# Changes to a minibinder for a Thermaceae helix-turn-helix protein

The target was a helix-turn-helix domain-containing protein from Thermaceae, possibly represented here by a single domain.

Target sequence: MGNFRYIELSQEEDEQLRAIEQSPHMNKKVRLRSQMIRLSNQRWEMSRIAGYVGCHVRTVGAALNAWVSRKFEGLADRPQKGNRRKLHAEALQFMRDKLAEDRCWN

Starting binder sequence: HVDRSSPVYAAARELLAIGEKALAAANNPGVSRAEKARLHNKGMGAIVRFIVKALDRGLSEADAREYIADMPEEIRERTLSMFRKLSAQ

A model of the two together, with the target as the first chain:
């Protein structure tokens, strides 16, 4: 069992991500990332999210890690090509540190 | 050119109020790290709400810039950077 469980969103955060998800002029990747985050808040496991949206599980993991790290700024983040392993490792370390500090991550 | 009756203008005014609180907290050593992060997140949320409203009304980046022209540089630059990254251009 890893250190990561599920995203928890406040009601305000969920409403904002829903508005982004539904905006037709918003970047498609940003809308998909918003959807992934909201599905994790609904207790969907990363593999289920990946299957539903039609992407690799690592893409879901990157979106969730970016939200944990930067919240709304993370929606715009694009991992550098060739650095996916480093990004995943840094995100896992960040989540481990958050679990040590913050009870709301289980 | 700014339409003061528009929901875009209302969102810009909310962004200014929230963003100024986030900046004040960021510059105040007496504010906890957790409270700084909370206010930063509220500021980013206000930026996103402004951008959603602007894009729904078909505003360009140049149009959106006019709605925030009176704001501190830190707020303006962060907002326009996010506008470019979030839009479908």
């Amino acid at each position: 069992m890893g250190n990561f469980r599920y995203i928890e969103l406040s009601q305000e955060e969920d409403e904002q991500l829903r508005a982004i998800e539904q905006s037709p002029h918003m970047n498609k990747k940003v809308r998909l990332r918003s959807q992934m985050i909201r599905l994790s808040n609904q207790r969907w496991e990363m593999s289920r999210i990946a299957g539903y949206v039609g992407c690799h599980v690592r893409t879901v993991g990157a979106a969730l890690n970016a939200w944990v790290s930067r919240k709304f700024e993370g929606l715009a983040d694009r991992p550098q090509k060739g650095n996916r392993r480093k990004l995943h490792a840094e995100a896992l370390q960040f989540m481990r540190d958050k679990l040590a500090e913050d009870r709301c991550w289980n | 050119h700014v339409d003061r009756s528009s929901p875009v203008y209302a969102a810009a005014r909310e962004l200014l109020a929230i963003g100024e609180k986030a900046l004040a907290a960021a510059n105040n050593p007496g504010v906890s790290r957790a409270e700084k992060a909370r206010l930063h997140n509220k500021g980013m949320g206000a930026i996103v709400r402004f951008i959603v409203k602007a894009l729904d009304r078909g505003l360009s980046e140049a149009d959106a810039r006019e709605y925030i022209a009176d704001m501190p540089e830190e707020i303006r630059e962060r907002t326009l950077s996010m506008f470019r990254k979030l839009s479908a251009q």

All structures and binding outcomes below are model predictions, and experiments might show something different.

## Helix 2 and the C-terminal end

Round 1 combined H40->Q and K85->Y in the starting design, which served as the first reference. Binder H40, in helix 2, had grazed target E73, and K85, in helix 4, had rested against target A76. The pair was predicted to impair binding. Y85 still lay on A76, but Q40 held no lasting contact, and binder L55 came away from target H25. The aromatic ring thus found no new partner, although neither change could be blamed individually.

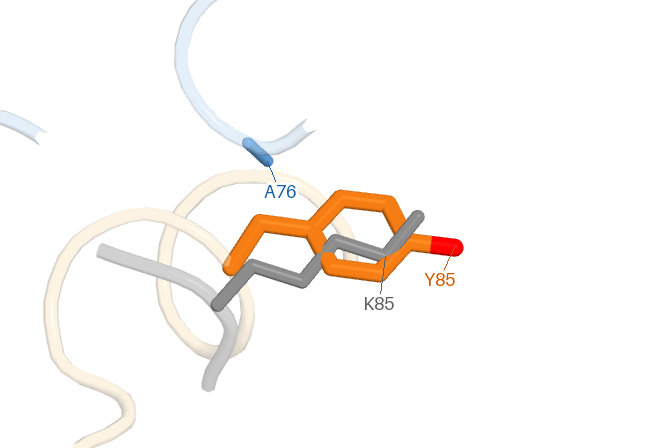
The K85->Y change beside target A76, with the old side chain in gray, the new one in orange and target residues in blue. Each close-up shows one of several predicted models, with close polar atoms joined by dashes; only those that persist from model to model count as bonds in the text.

Round 2 introduced D56->S in helix 2, where the aspartate had only brushed target S23 and H25. Predicted binding was about the same, and the reference was retained. S56 made no persistent contact, suggesting that the carboxylate had contributed little at this edge of the interface.

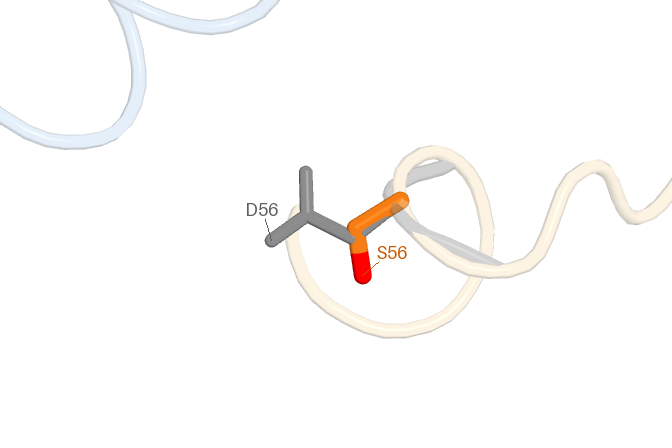
The D56->S change, with the old binder overlaid on the new pose and no target residue near enough to draw.

Round 3 paired L55->Q in helix 2 with S87->Y in the C-terminal loop. L55 had packed against target H25 and M26, while S87 had lightly touched target H25, M26 and N27. The variant underperformed in silico. Y87 settled against H25 and M26, whereas Q55 kept only a faint contact with H25. A polar amide may cover this patch less well than leucine, but the tyrosine could also have been responsible.

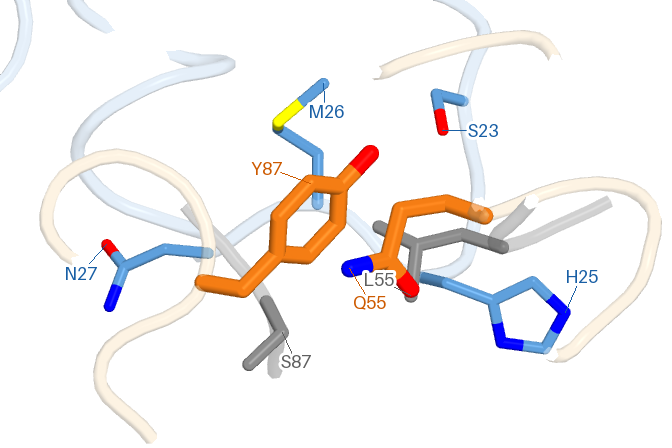
The L55->Q and S87->Y changes with target S23, H25, M26 and N27.

## The surfaces around target H25, F72 and E73

In round 4, the change was M44->I, at a helix 2 position that had lain against target F72 and E73. The result was a poorer predicted binder. I44 kept F72, lost E73 and met target W105. Binder L23 and I47 also reached W105, and binder V52 packed against target A19. These additional contacts did not compensate, perhaps because the shorter, beta-branched isoleucine could not extend to E73.

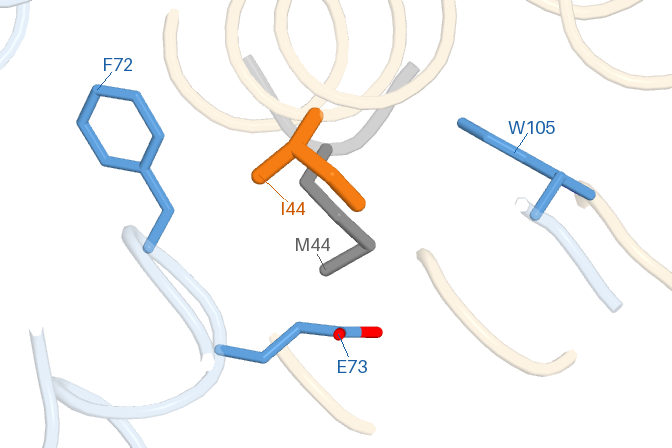
The M44->I change with target F72, E73 and W105.

Round 5 tested D56->P, again replacing the aspartate that skimmed target S23 and H25. By the score, the variant was level with the reference and was not adopted. P56 packed against H25, while binder L86 lost its contact with target M26. Proline often disrupts a helix, but this position appeared to tolerate it.

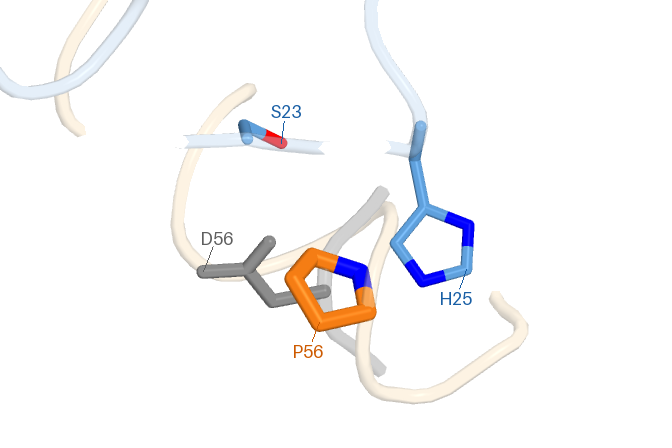
The D56->P change with target S23 and H25.

Round 6 made the change D56->I at the same lightly engaged site. Predicted binding hardly moved. I56 grazed target A19, S23 and H25, and binder A88 gained packing against H25. Elsewhere, binder N41 lost its hydrogen bond to target E13, M44 its packing on target F72, and R78 its salt bridge with target E73. With serine, proline and isoleucine all neutral, position 56 seemed to have little side-chain preference.

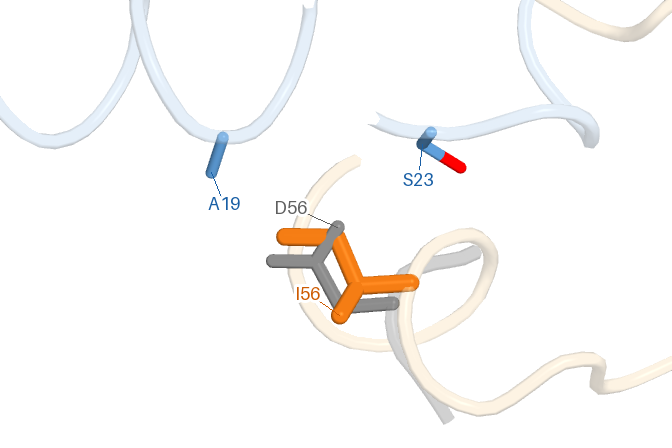
The D56->I change with target A19 and S23, the old binder overlaid on the new pose.

Round 7 introduced M82->W in helix 4, where the methionine had leaned on target E73. This was predicted to impair binding severely. The model could not place the variant reliably, so no new contacts could be assigned. A plausible explanation was that the broad, rigid indole did not fit a space occupied by a slender, flexible chain.

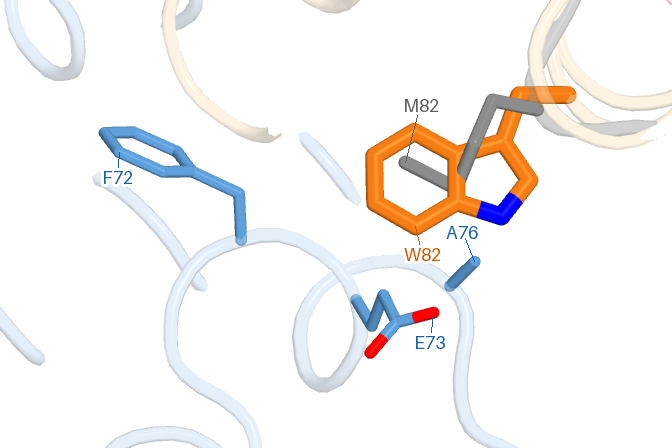
The M82->W change with target F72, E73 and A76, the variant overlaid on the earlier design's pose.

## The C-terminal loop and its neighboring helices

Round 8 made the change A88->V in the C-terminal loop, whose backbone at this position had formed a hydrogen bond with the backbone of target H25. The variant performed about as well as the reference in silico and was not carried forward. V88 preserved that bond and added packing against target H25 and M26, while binder L86 gained contact with target A76. The contacts did not explain why this extra packing brought no benefit.

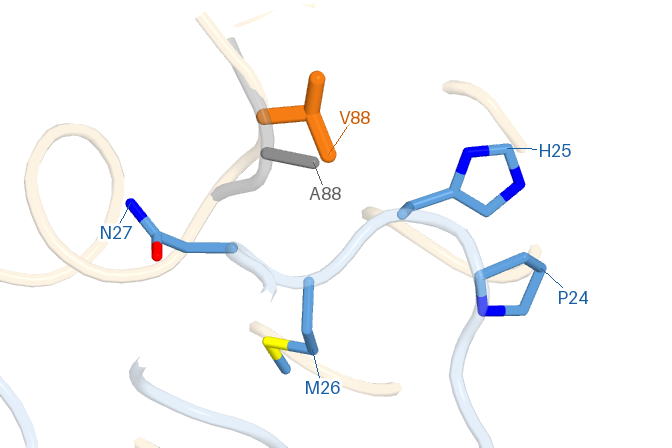
The A88->V change with target P24, H25, M26 and N27, the old binder overlaid on the new pose.

Round 9 combined R78->Y in helix 4 with A88->Y. R78 had formed a salt bridge with target E73, and A88 the backbone hydrogen bond with target H25. Predicted binding was essentially unchanged. Y78 both hydrogen-bonded to E73 and packed against it. Y88 lost the backbone bond and only brushed target N27, and the bond from binder N41 to target E13 disappeared. Either the lost interactions mattered little, or the new ones at position 78 offset them.

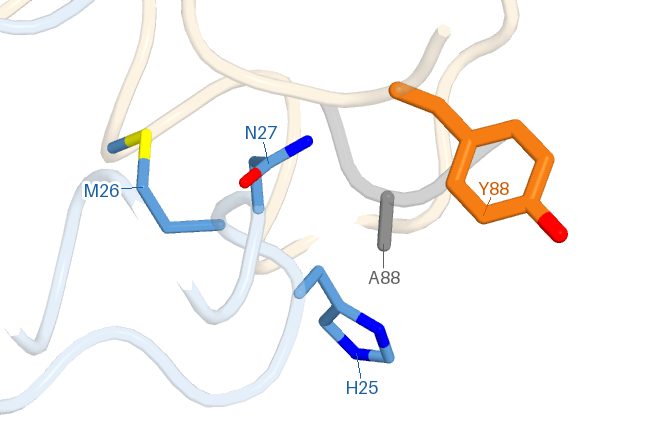
The A88->Y change with target H25, M26 and N27.

Round 10 applied I47->M and V52->Q, both in helix 2. I47 had made no sustained contact with the target, and V52 had sat at the margin of target I20 and M26. The variant was markedly inferior by the score, and its position on the target was uncertain. A longer, polar glutamine may have been unsuited to those nonpolar neighbors, or the methionine may have disturbed the binder's own packing. The two effects were not separated.

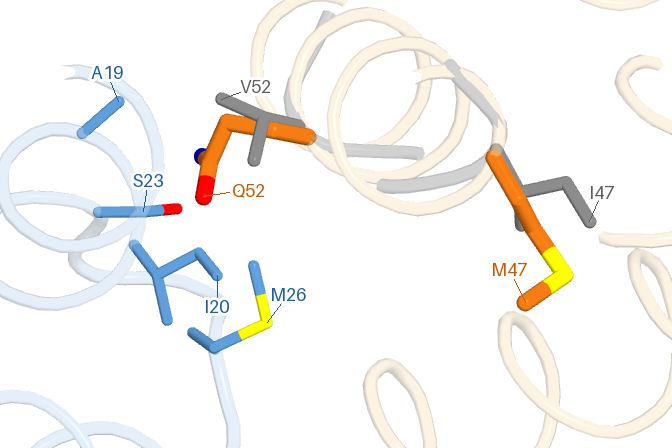
The V52->Q and I47->M changes with target A19, I20, S23 and M26, the variant overlaid on the earlier design's pose.

## Helix 1 and the face of helix 2

Round 11 introduced V8->A in helix 1, at a position with no regular target contact. The change was predicted to improve binding, and this variant became the reference. A8 likewise stayed clear of the target. Binder I47 gained packing against target W105, while the contacts of binder N41 with target E13, M44 with target F72 and L86 with target M26 were lost. These shifts did not account for the gain. Alanine favors helices more than valine does, so an indirect effect on the binder's fold was possible.

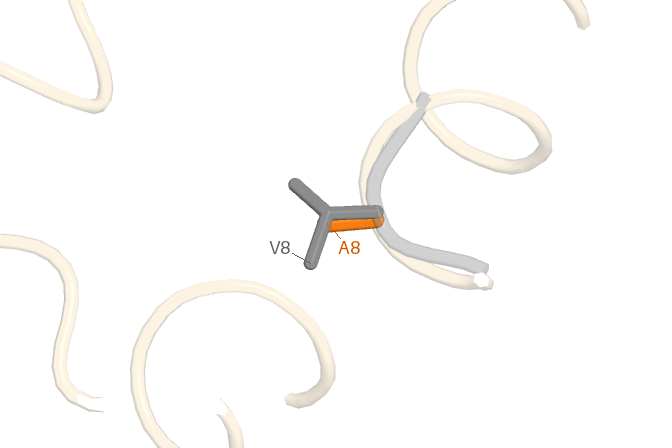
The V8->A change, with the old binder overlaid on the new pose and no target residue near enough to draw.

Round 12 combined the adjacent helix 2 changes M44->F and G45->L. In the reference, M44 had packed against target E73, and the backbone of G45 had hydrogen-bonded to target Q16. The variant outperformed the reference in silico, and both changes were carried forward. F44 maintained the E73 contact, while L45 lay against target E12, Q16 and F72. Binder V48 gained packing on Q16, and binder D56 a hydrogen bond to target S23. Binder A22 and A26 left target W105, and binder H40 left target R103.

Leucine probably filled space that glycine had left empty, covering the F72 ring and the aliphatic portions of E12 and Q16. Since neither change was tested alone, the gain belonged to the pair.

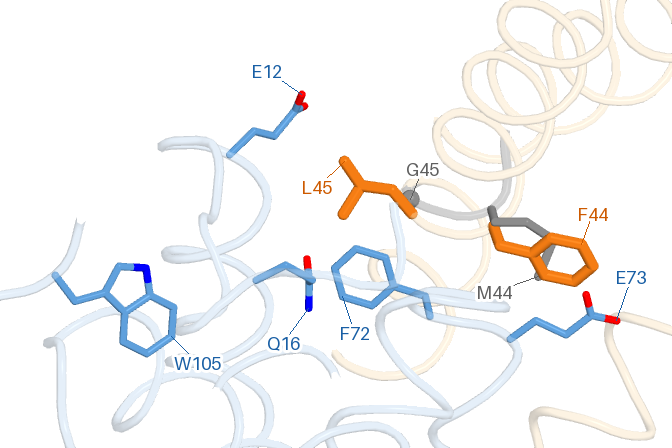
The G45->L and M44->F changes with target E12, Q16, F72, E73 and W105.

## The segment facing target H25 to N27

Round 13 made the single change S87->L, where serine had been in light contact with target H25, M26 and N27. This gave a much poorer predicted binder. L87 packed against H25, but neighboring A88 lost its backbone pairing with H25 and formed a hydrogen bond to N27 instead. Binder V52 also separated from target M26, and D56 from target S23. The larger side chain may have displaced the loop, gaining one contact at the expense of the surrounding fit.

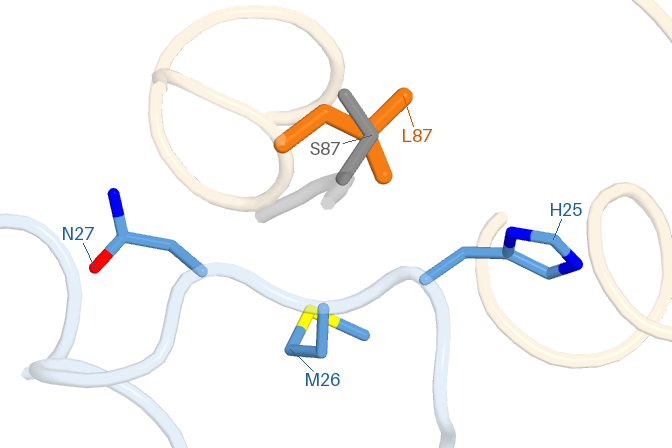
The S87->L change with target H25, M26 and N27, the old binder overlaid on the new pose.

Round 14 paired L86->K with S87->A. L86, at the end of helix 4, had packed against target V30 and A76 and shared a backbone hydrogen bond with target N27, while S87 had skimmed target H25 to N27. The variant underperformed by a wide margin in silico, and no dependable binding geometry emerged. Putting a charge into the nonpolar site of L86 was a likely cause, although the loss of the serine hydroxyl could have contributed.

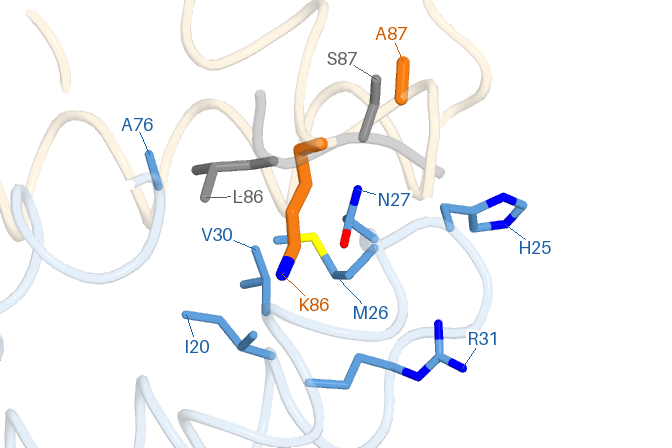
The L86->K and S87->A changes with target I20, H25, M26, N27, V30, R31 and A76, the variant overlaid on the earlier design's pose.

## Helix 2 opposite target E12, Q16 and E73

Round 15 introduced R49->H in helix 2. The arginine had formed a salt bridge with target E12 and lain along target Q16. Predicted binding stayed about level, and the arginine was kept. H49 retained the Q16 packing without the salt bridge. Binder L45 lost its own contact with Q16, and binder M82 gained one with target A76. The charge pair therefore appeared dispensable, as is common for solvent-exposed salt bridges.

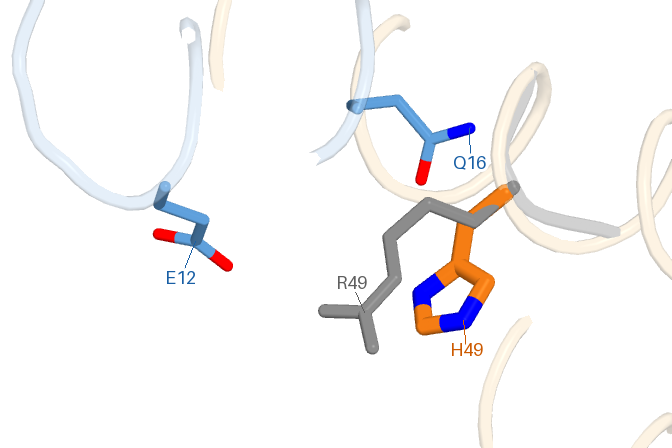
The R49->H change with target E12 and Q16.

Round 16 tested R49->E, replacing the same partner of target E12 and Q16. This variant was inferior by the score. E49 had no salt bridge and made only marginal contact with Q16. Because histidine had also given up the bridge without penalty, the likelier causes were repulsion from E12 and the loss of packing on Q16.

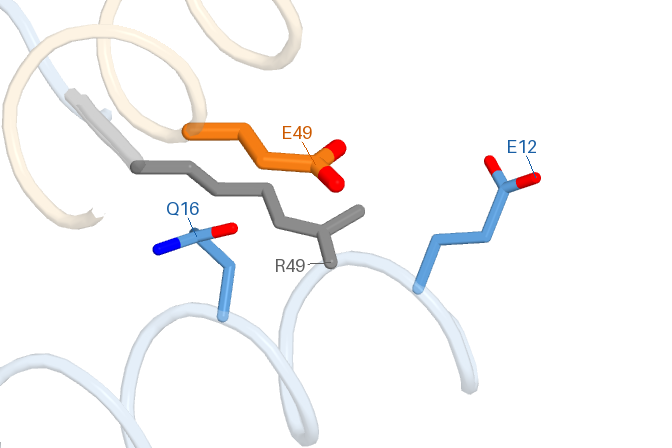
The R49->E change with target E12 and Q16.

Round 17 combined F44->K with S87->Y. F44 had rested on target E73, and S87 had brushed target H25, M26 and N27. The pair was predicted to impair binding greatly, and the modelled complex was too uncertain to yield contacts. Lysine might in principle have paired with E73, but it removed an aromatic packing surface. Tyrosine also put bulk where leucine alone had been costly, so either change could have been responsible.

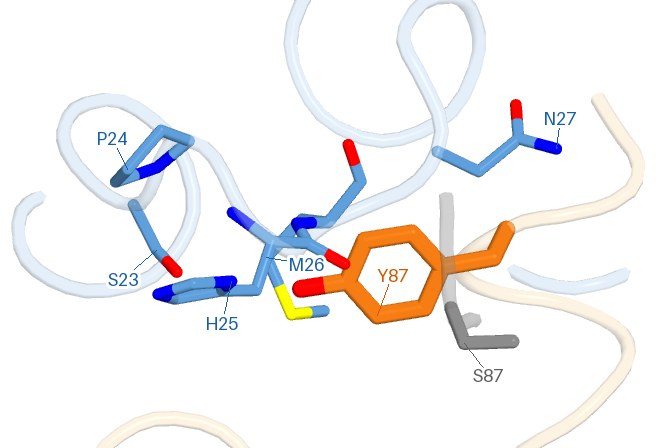
The S87->Y change with target S23, P24, H25, M26 and N27, the variant overlaid on the earlier design's pose.

Round 18 introduced G43->Y, at a helix 2 position without any consistent target contact. The variant was superior by the score and became the reference. Y43 did not engage the target either. Binder L55 packed against target H25 and M82 against target A76, while L45 lost contact with target Q16 and R78 lost its salt bridge with target E73. The contacts offered no direct explanation. Replacing a flexible glycine may have steadied the helix that carried much of the interface.

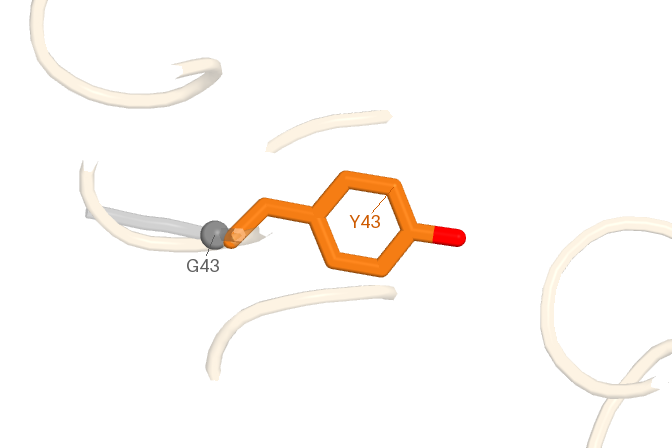
The G43->Y change, with no target residue near enough to draw.

Round 19 paired F44->Y with D56->L. F44 had packed against target E73, and D56 had lightly touched target S23 and H25. The result was a far poorer predicted binder. Y44 kept the packing and added a hydrogen bond to E73, while L56 only grazed S23. Binder H40 lost its own hydrogen bond to E73, N41 came away from target K71, and M82 from target A76. The new hydroxyl may have competed with H40 and shifted the local fit. Earlier tolerance at position 56 pointed toward the tyrosine, but those tests had used a different reference and none had included leucine.

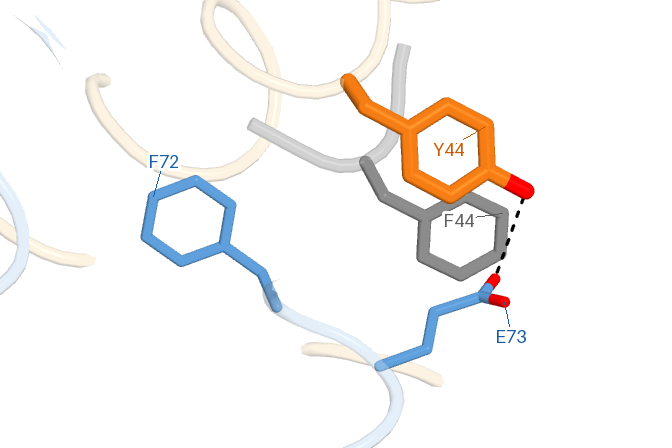
The F44->Y change with target F72 and E73.

## The resulting design and the target's preferences

The best design overall was that of round 18, which carried V8->A, G43->Y, M44->F and G45->L. It was a far better predicted binder than the starting design, and its interface was modelled with confidence.

Final binder sequence: HVDRSSPAYAAARELLAIGEKALAAANNPGVSRAEKARLHNKYFLAIVRFIVKALDRGLSEADAREYIADMPEEIRERTLSMFRKLSAQ

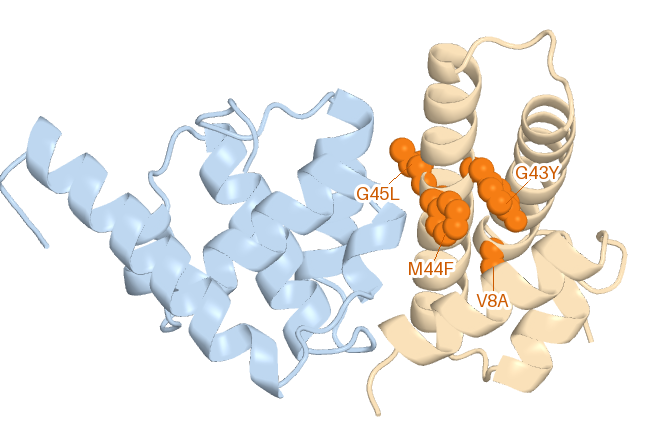
The whole final complex, with the target in pale blue, the binder in pale orange and the side chains that differ from the start as orange spheres.

The predictions favored a largely nonpolar face on binder helix 2. F44 lay against target E73, L45 against target E12 and F72, and V48 against target Q16, I20 and F72. Further along, V52 met target M26 and L55 met target H25. Phenylalanine at 44 and leucine at 45 were favored as a pair. Isoleucine at 44 fared worse than methionine, and variants with lysine or tyrosine there, or glutamine at 52 or 55, also scored lower, though each contained a second change.

Helix 4 and the terminal loop supplied the other part of the modelled interface. L86 sat among target M26, V30, L75 and A76, with M82 and K85 also against A76. The backbones of L86 and A88 hydrogen-bonded to target N27 and H25, respectively. The predictions favored keeping a nonpolar leucine at 86, a slender methionine rather than tryptophan at 82, and serine at 87, where leucine alone was strongly disfavored.

Among the polar positions, binder H40 hydrogen-bonded to target E73 and N41 packed against target K71. Position 49 accepted arginine or histidine, but the predictions argued against an acidic residue facing target E12. Position 56 tolerated varied single changes, and extra packing at 88 brought no predicted gain. Away from direct contact, the predictions favored alanine at 8 and tyrosine at 43, possibly because they supported the binder's helices.